# Mutating a nanobody against an alphaproteobacterial DUF6841 protein

A methionine on a strand, beside neighbouring helices, marked the nanobody's site on this DUF6841 domain-containing protein from Alphaproteobacteria. All structures and outcomes described here were computed, and none was measured experimentally.

Target sequence: MDAQVRKLFERYERLFRKSLAGDADMDEVTSVYASAFIAASPAGIMVGKNDDQLKQAMEQGYARYRAIGTKEMRIRDVRISPIDEHHCVAHVAWTSIFARKGQTDVTIDFDVHYLVQKLAGEPKIFGWVSGDEQEVLRKHGIA

Starting nanobody: QVQLQESGGGLVQPGGSLRLSCAASGTPFYLTILGWYRQAPGKERELVASISNIGETKYAESVEGRFTISRDNVKNTLYLQMNSLKPEDTAMYYCRDYWYNSWGQGTQVTVSS

The two are predicted to dock like this:
């Protein structure tokens, strides 16, 4: 499972890069998620379904990332904490880089902890825990 | 495009009540977390309350028990019921959509005798 989960996040990173370039298929982007998910942060809890409304919200979210000057979103590290033969937590260290007009780029490191399930098929993300990423962007003057 | 419009602010005596409204459009209302923030003169903007897409709420310690956040997913409207108002509640109150990190223009609440 470890190697398959690492490949999942390599794919997720590539899809993020394509989405920043405006060249992503939202079917591929949402294929990393299970049919339902729960997400938590200091801002609260969100429960969602992997449906057409999610695809639309993500497409608009990536357009916003482009509009605020996002140059890069890359993974620095993946640490896997197994739960059982079908489940793990993937602790993913992300680096984001934002262009500022007439200014030095801003680099922000952050962690997201993903709940991953692998049954018979490909591993899928069914939840995550993150910080308040939008507040971090605001404090740096990006958003 | 996202638009958030607050209303319901005003001048009220200590101990009084107000109900703030935030009309939202263009947000993924069924997915987003919504929140109320406030900013008093000379202070940083602070979270007052938030509500998840499933109705889970969070309150700043200073307002817990006095304020109630709620949402109407049919009308795409966020509310803040403010009871037992104190002079320290005086601030500009802002509505926030967390999905796009969008903010309204604010509505002023003034608690004065």
């Amino acid at each position: 499972m470890d190697a398959q989960v690492r490949k999942l996040f390599e794919r997720y990173e590539r899809l993020f890069r394509k989405s920043l370039a405006g060249d992503a298929d939202m079917d591929e982007v949402t294929s990393v998620y299970a049919s339902a998910f729960i997400a938590a942060s200091p801002a609260g809890i969100m429960v969602g379904k992997n449906d057409d409304q999610l695809k639309q919200a993500m497409e608009q979210g990536y357009a916003r990332y482009r509009a605020i000057g996002t140059k890069e979103m890359r993974i620095r590290d993946v640490r896997i904490s197994p739960i059982d033969e079908h489940h793990c937590v993937a602790h993913v260290a992300w680096t984001s880089i934002f262009a500022r007009k007439g200014q030095t780029d801003v680099t922000i490191d952050f962690d997201v902890h993903y709940l991953v399930q692998k049954l018979a098929g490909e591993p899928k993300i069914f939840g995550w825990v993150s910080g308040d990423e939008q507040e971090v962007l605001r404090k740096h003057g990006i958003a | 495009q996202v638009q958030l419009q607050e209303s319901g602010g005003g001048l009220v005596q200590p101990g009084g009540s107000l109900r703030l409204s935030c009309a939202a459009s263009g947000t993924p209302f069924y997915l987003t977390i919504l929140g109320w923030y406030r900013q008093a003169p000379g202070k940083e903007r602070e979270l007052v309350a938030s509500i998840s897409n499933i109705g889970e709420t969070k309150y700043a310690e200073s307002v817990e028990g006095r304020f109630t956040i709620s949402r109407d997913n049919v009308k795409n409207t966020l509310y803040l019921q403010m009871n037992s108002l104190k002079p320290e509640d005086t601030a500009m109150y802002y509505c926030r959509d967390y999905w796009y990190n969008s903010w309204g223009q604010g509505t002023q609440v003034t608690v004065s005798s």

Residues are numbered sequentially along each chain, without an antibody numbering scheme. Initially, the nanobody's Leu31 and Asn53 lay against that methionine, target Met46. Its Trp99 bridged Met46 and the helix carrying target Ala57, while its Tyr100 rested farther along that helix. Each candidate was compared with the parent sequence, the best design up to that point. All mutations were in the nanobody.

## 1. Leu31 to Asp

Changing Leu31 to Asp in CDR1 was predicted to be neutral, and the parent sequence was kept. Leucine had packed against target Met46, whereas aspartate only grazed Met46 and Val47. New packing by nanobody Tyr30 on target Leu54 and Ala57 may have compensated.

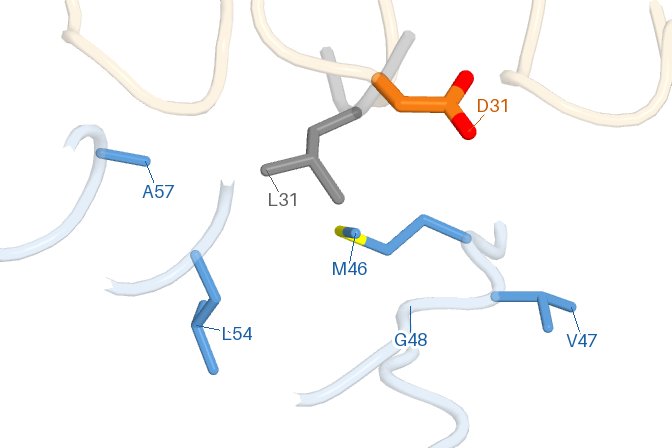
Leu31 to Asp near target Met46 and Val47, with the old side chain gray, the new one orange and target residues blue. Each close-up shows one of several predicted models, with close polar atoms joined by dashes; the text counts only contacts that most of the models share.

## 2. Ser52 to Val

With Ser52 changed to Val in CDR2, the candidate ranked lower and was dropped. Serine had only brushed target Ile45. The mutant could not be placed reliably on the target, so its contacts offered no explanation.

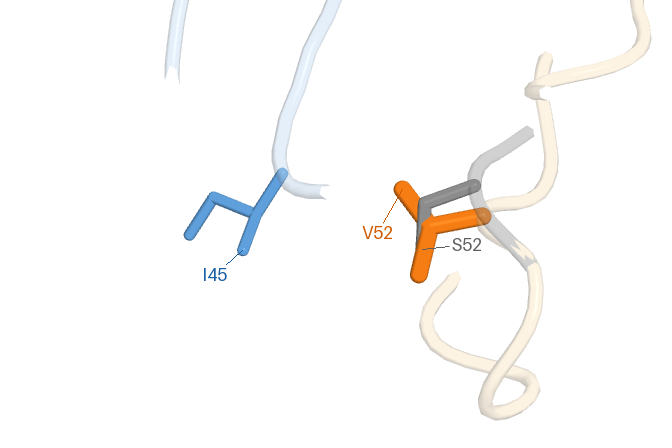
Ser52 to Val beside target Ile45.

## 3. Tyr100 to Leu

Mutating Tyr100 to Leu in CDR3 was expected to enhance affinity greatly, and the candidate became the parent sequence. Tyrosine had hydrogen-bonded to target Gln60 and packed on Gln60, Gly61 and Arg64. Leucine retained the Gln60 packing and a backbone hydrogen bond to Arg64. In CDR1, the Gly26 backbone now bonded to target Gln60, and Leu31 reached target Phe37. The smaller side chain may have let both loops settle against the target.

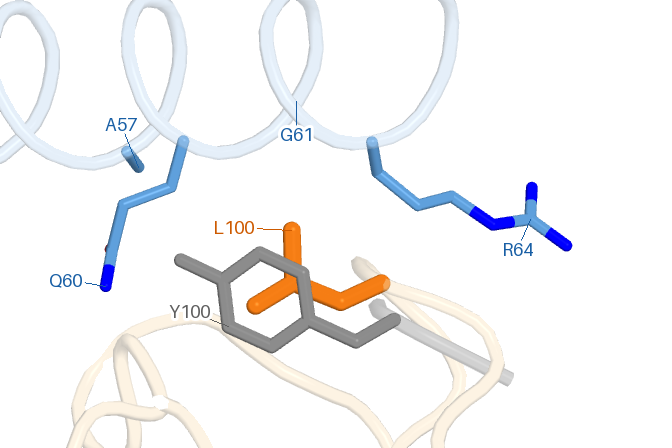
Tyr100 to Leu with target Gln60, Gly61 and Arg64.

## 4. Ile33 to Phe

The candidate carrying Ile33 to Phe in CDR1 underperformed in silico and was discarded. Isoleucine had covered target Ala43, Gly44 and Met46. Phenylalanine added Ile45, but nanobody Leu31 left target Phe37. A rigid ring may have fitted poorly over this stretch of exposed backbone.

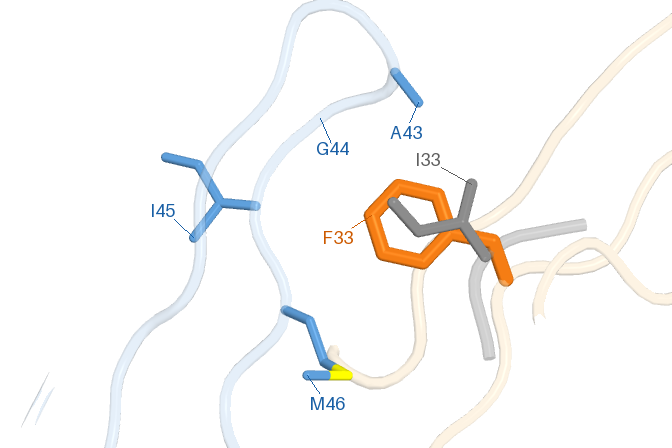
Ile33 to Phe with target Ala43, Gly44, Ile45 and Met46.

## 5. Asn101 to Asp

Asn101 to Asp, in CDR3, left the ranking essentially unchanged and was not adopted. Aspartate kept the packing on target Gln134 but exchanged asparagine's hydrogen bond to it for a salt bridge with target Arg64. One polar interaction apparently offset the other.

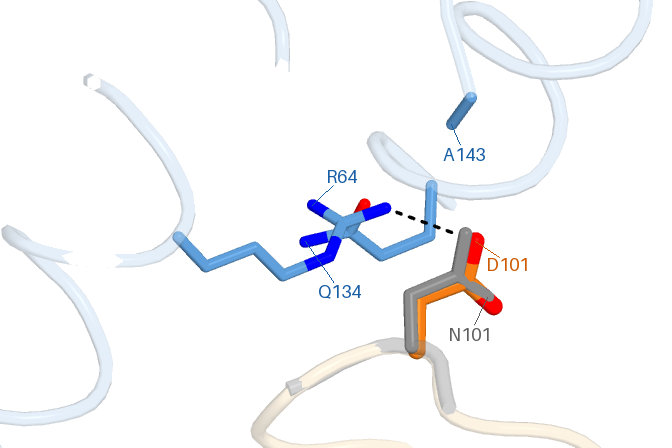
Asn101 to Asp with target Arg64 and Gln134.

## 6. Tyr30 to Asn, Ser50 to Asn and Ser102 to Tyr

Together, Tyr30 to Asn (CDR1), Ser50 to Asn (CDR2) and Ser102 to Tyr (CDR3) were predicted to be beneficial, and all were carried forward. Asn50 hydrogen-bonded to the backbone of target Ala43, which serine had scarcely touched in the parent sequence. Tyr102 packed on target Arg64, where serine had lacked any stable contact. Asn30 gave up tyrosine's hydrogen bonds to the backbone of target Gln53 and Leu54. The longer side chains at 50 and 102 may have outweighed that loss, but no mutation was tested alone.

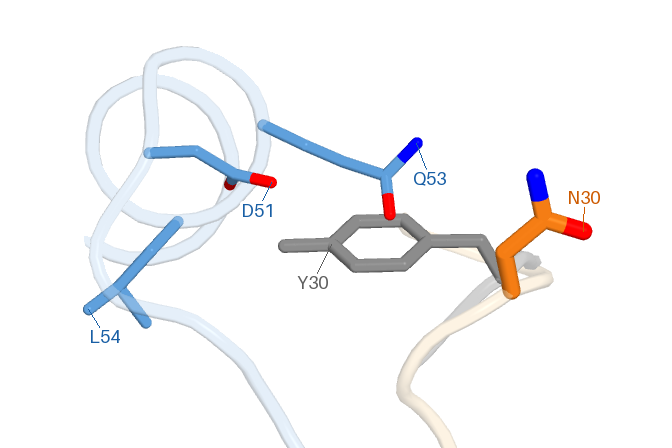
Tyr30 to Asn with target Asp51, Gln53 and Leu54.

## 7. Ile33 to His

Replacing Ile33 with His was expected to reduce affinity, so isoleucine stayed. Histidine kept the contacts with target Ala43, Gly44 and Ile45 and added Met46. As with phenylalanine, wider contact did not help, suggesting that this surface suited a branched aliphatic side chain better than a flat ring.

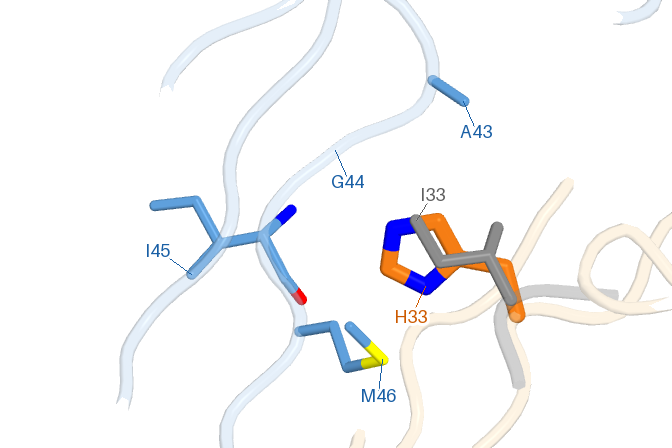
Ile33 to His with target Ala43, Gly44, Ile45 and Met46.

## 8. Arg96 to Ile

The candidate with Arg96 changed to Ile, at the base of CDR3, outperformed in silico and became the parent sequence. Arginine's initial salt bridge to target Asp132 had already faded to glancing contacts with Asp132, Gln134 and Glu135. Isoleucine packed on Gln134, which gained a hydrogen bond from framework Tyr37, while nanobody Asn101 reached target Leu137. Removing a long, poorly paired charge probably let this helix sit closer.

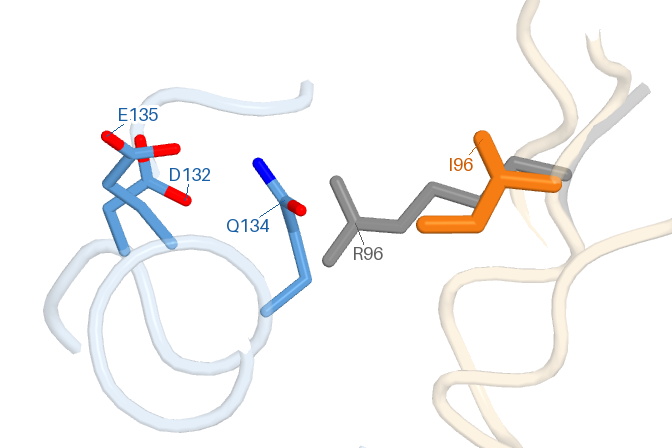
Arg96 to Ile with target Asp132, Gln134 and Glu135.

## 9. Pro28 to Trp, Ile96 to Gln and Trp99 to Leu

Combining Pro28 to Trp in CDR1 with Ile96 to Gln and Trp99 to Leu in CDR3 was predicted to be strongly deleterious, and the set was rejected. Position 28 still packed on target Ala57, but Gln96 lost hold of target Gln134. Leu99 retained target Met46 and bonded to Gln134 through its backbone, yet lacked tryptophan's packing on target Ala57 and Met58 and its hydrogen bond to the Ala57 backbone. Losing that bridge between strand and helix was a plausible cause, although the mutations were not separated.

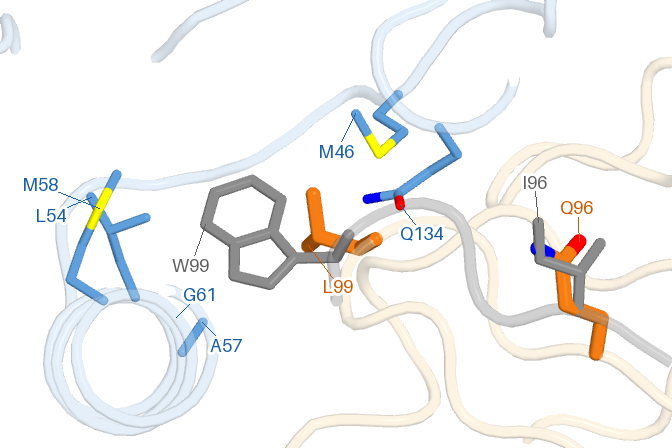
Trp99 to Leu and Ile96 to Gln with target Met46, Ala57, Met58 and Gln134.

## 10. Leu100 to Glu

Leu100 to Glu ranked far lower and was not retained. Glutamate made the same contacts as leucine with target Gln60 and Arg64, without forming a salt bridge. Nanobody Tyr37 lost its bond to target Gln134, and Ile33 left target Met46. Partly burying an unpaired charge may have been costly.

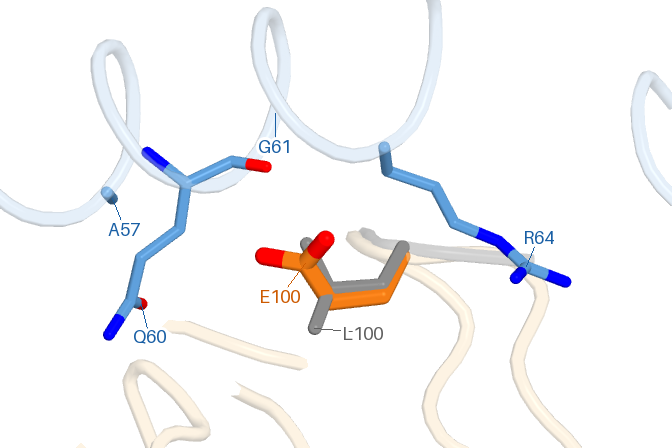
Leu100 to Glu with target Gln60, Gly61 and Arg64.

## 11. Asn53 to Ile, Leu100 to Tyr and Asn101 to Ser

A candidate joining Asn53 to Ile in CDR2, Leu100 to Tyr and Asn101 to Ser underperformed severely in silico and was dropped. No dependable binding geometry emerged. In the parent sequence, Asn53 had hydrogen-bonded to the backbone of target Val47, which an isoleucine side chain cannot do, and Asn101 had engaged target Glu133, Gln134 and Leu137. Tyrosine at 100 had already ranked below leucine, but each mutation's share remained unknown.

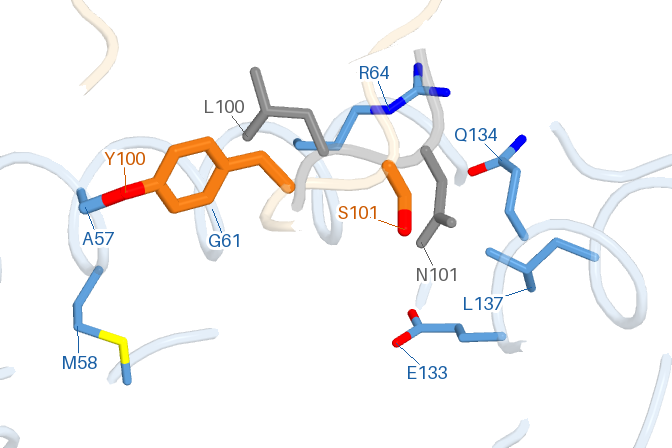
Asn101 to Ser and Leu100 to Tyr with target Arg64, Glu133, Gln134 and Leu137.

## 12. Pro28 to Val, Leu31 to Ile and Ser52 to Gln

Introducing Pro28 to Val, Leu31 to Ile and Ser52 to Gln together was expected to reduce affinity, and the parent sequence stood. Val28 stayed on target Ala57, while Gln52 extended serine's faint contact into packing on target Gly44 and Ile45. Position 31 moved from target Met46 to Ala57, and nanobody Asn53 also left Met46. Uncovering the methionine or enlarging position 52 might have been responsible.

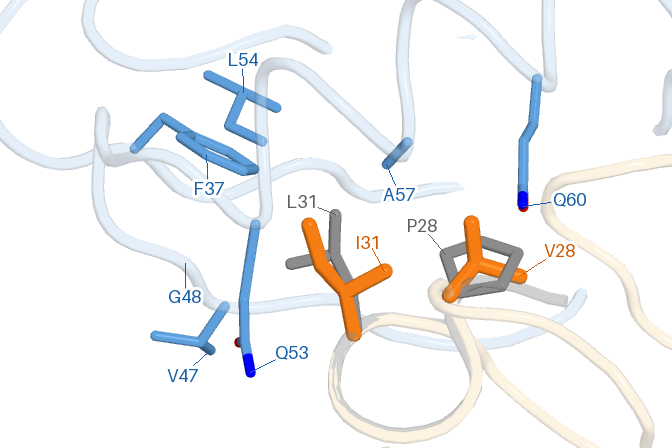
Leu31 to Ile and Pro28 to Val with target Val47, Leu54 and Ala57.

## 13. Gly26 to Asp

For Gly26 to Asp in CDR1, the predicted effect was neutral, and glycine was kept. Both residues hydrogen-bonded to target Gln60 through their backbone, which probably explained why adding a side chain mattered little.

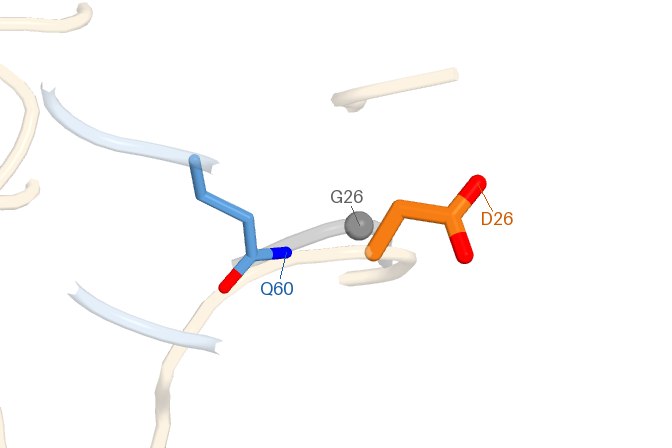
Gly26 to Asp beside target Gln60.

## 14. Tyr98 to Arg

Mutation of Tyr98 to Arg in CDR3 was predicted to be deleterious and was not adopted. Tyrosine had packed on target Ala43 and Gln134. Arginine kept Ala43, formed a salt bridge with target Asp132 and hydrogen-bonded to Gln134. However, nanobody Tyr37 and Ile96 both lost Gln134, suggesting that the new polar contacts displaced a more favorable arrangement.

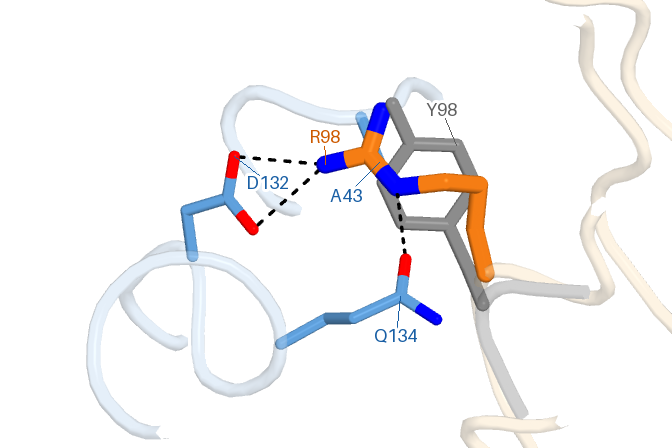
Tyr98 to Arg with target Ala43, Asp132 and Gln134.

## 15. Leu100 to Phe

With Leu100 changed to Phe, the candidate ranked much lower and was discarded. Phenylalanine kept leucine's contacts with target Gln60 and Arg64 and added Gly61, but the bond from nanobody Gly26 to Gln60 disappeared. Tyrosine had likewise touched Gly61 without that bond, so aromatic bulk here may have held CDR1 off the helix.

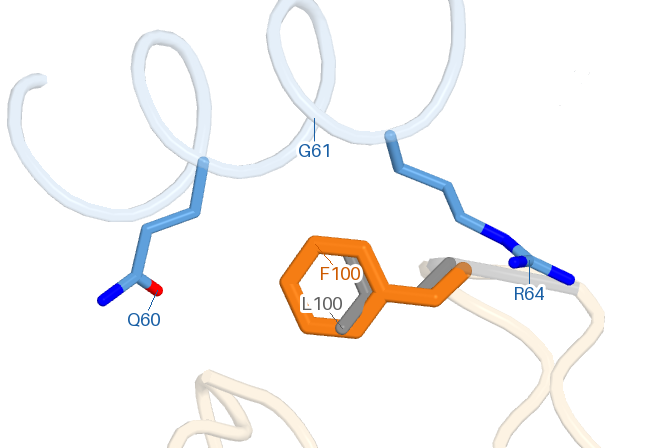
Leu100 to Phe with target Gln60, Gly61 and Arg64.

## The best design and the target's preferences

Candidate 8 was the best overall, ranking far higher than the starting nanobody with a confidently predicted interface. It carried Tyr30 to Asn, Ser50 to Asn, Arg96 to Ile, Tyr100 to Leu and Ser102 to Tyr.

Final nanobody: QVQLQESGGGLVQPGGSLRLSCAASGTPFNLTILGWYRQAPGKERELVANISNIGETKYAESVEGRFTISRDNVKNTLYLQMNSLKPEDTAMYYCIDYWLNYWGQGTQVTVSS

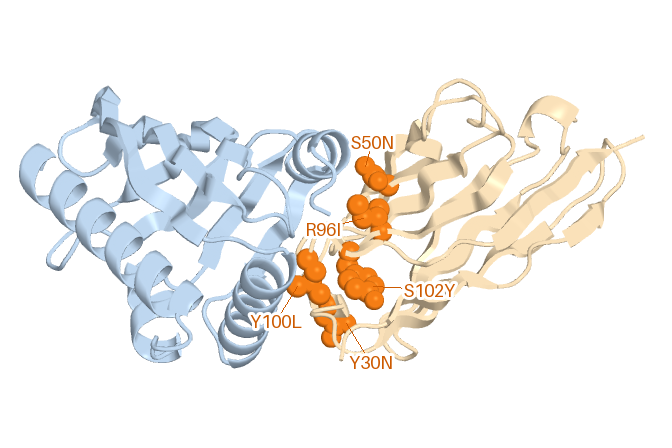
The final complex, with the target pale blue, the nanobody pale orange and side chains differing from the start as orange spheres.

The predictions favored compact aliphatic side chains at key nanobody positions: Leu100 against target Gln60 and Arg64, Ile96 against target Gln134, and Ile33 over target Ala43 to Met46. They also favored Tyr98 between target Ala43 and Gln134.

Support for other nanobody residues came only from combined mutations. Trp99 spanned target Met46, Ala57 and Met58, Tyr102 lay on target Arg64, and the amides of Asn50 and Asn53 suited the target's exposed backbone at Ala43 and Val47. Positions 26, 31 and 101 each tolerated aspartate without predicted gain.

The predictions argued against aromatic or acidic residues at nanobody position 100, rings at 33, arginine at 96 or 98 and, less certainly, anything larger than serine at 52. Overall, they favored close-fitting nonpolar side chains and hydrogen bonds to the target backbone over added bulk or new salt bridges.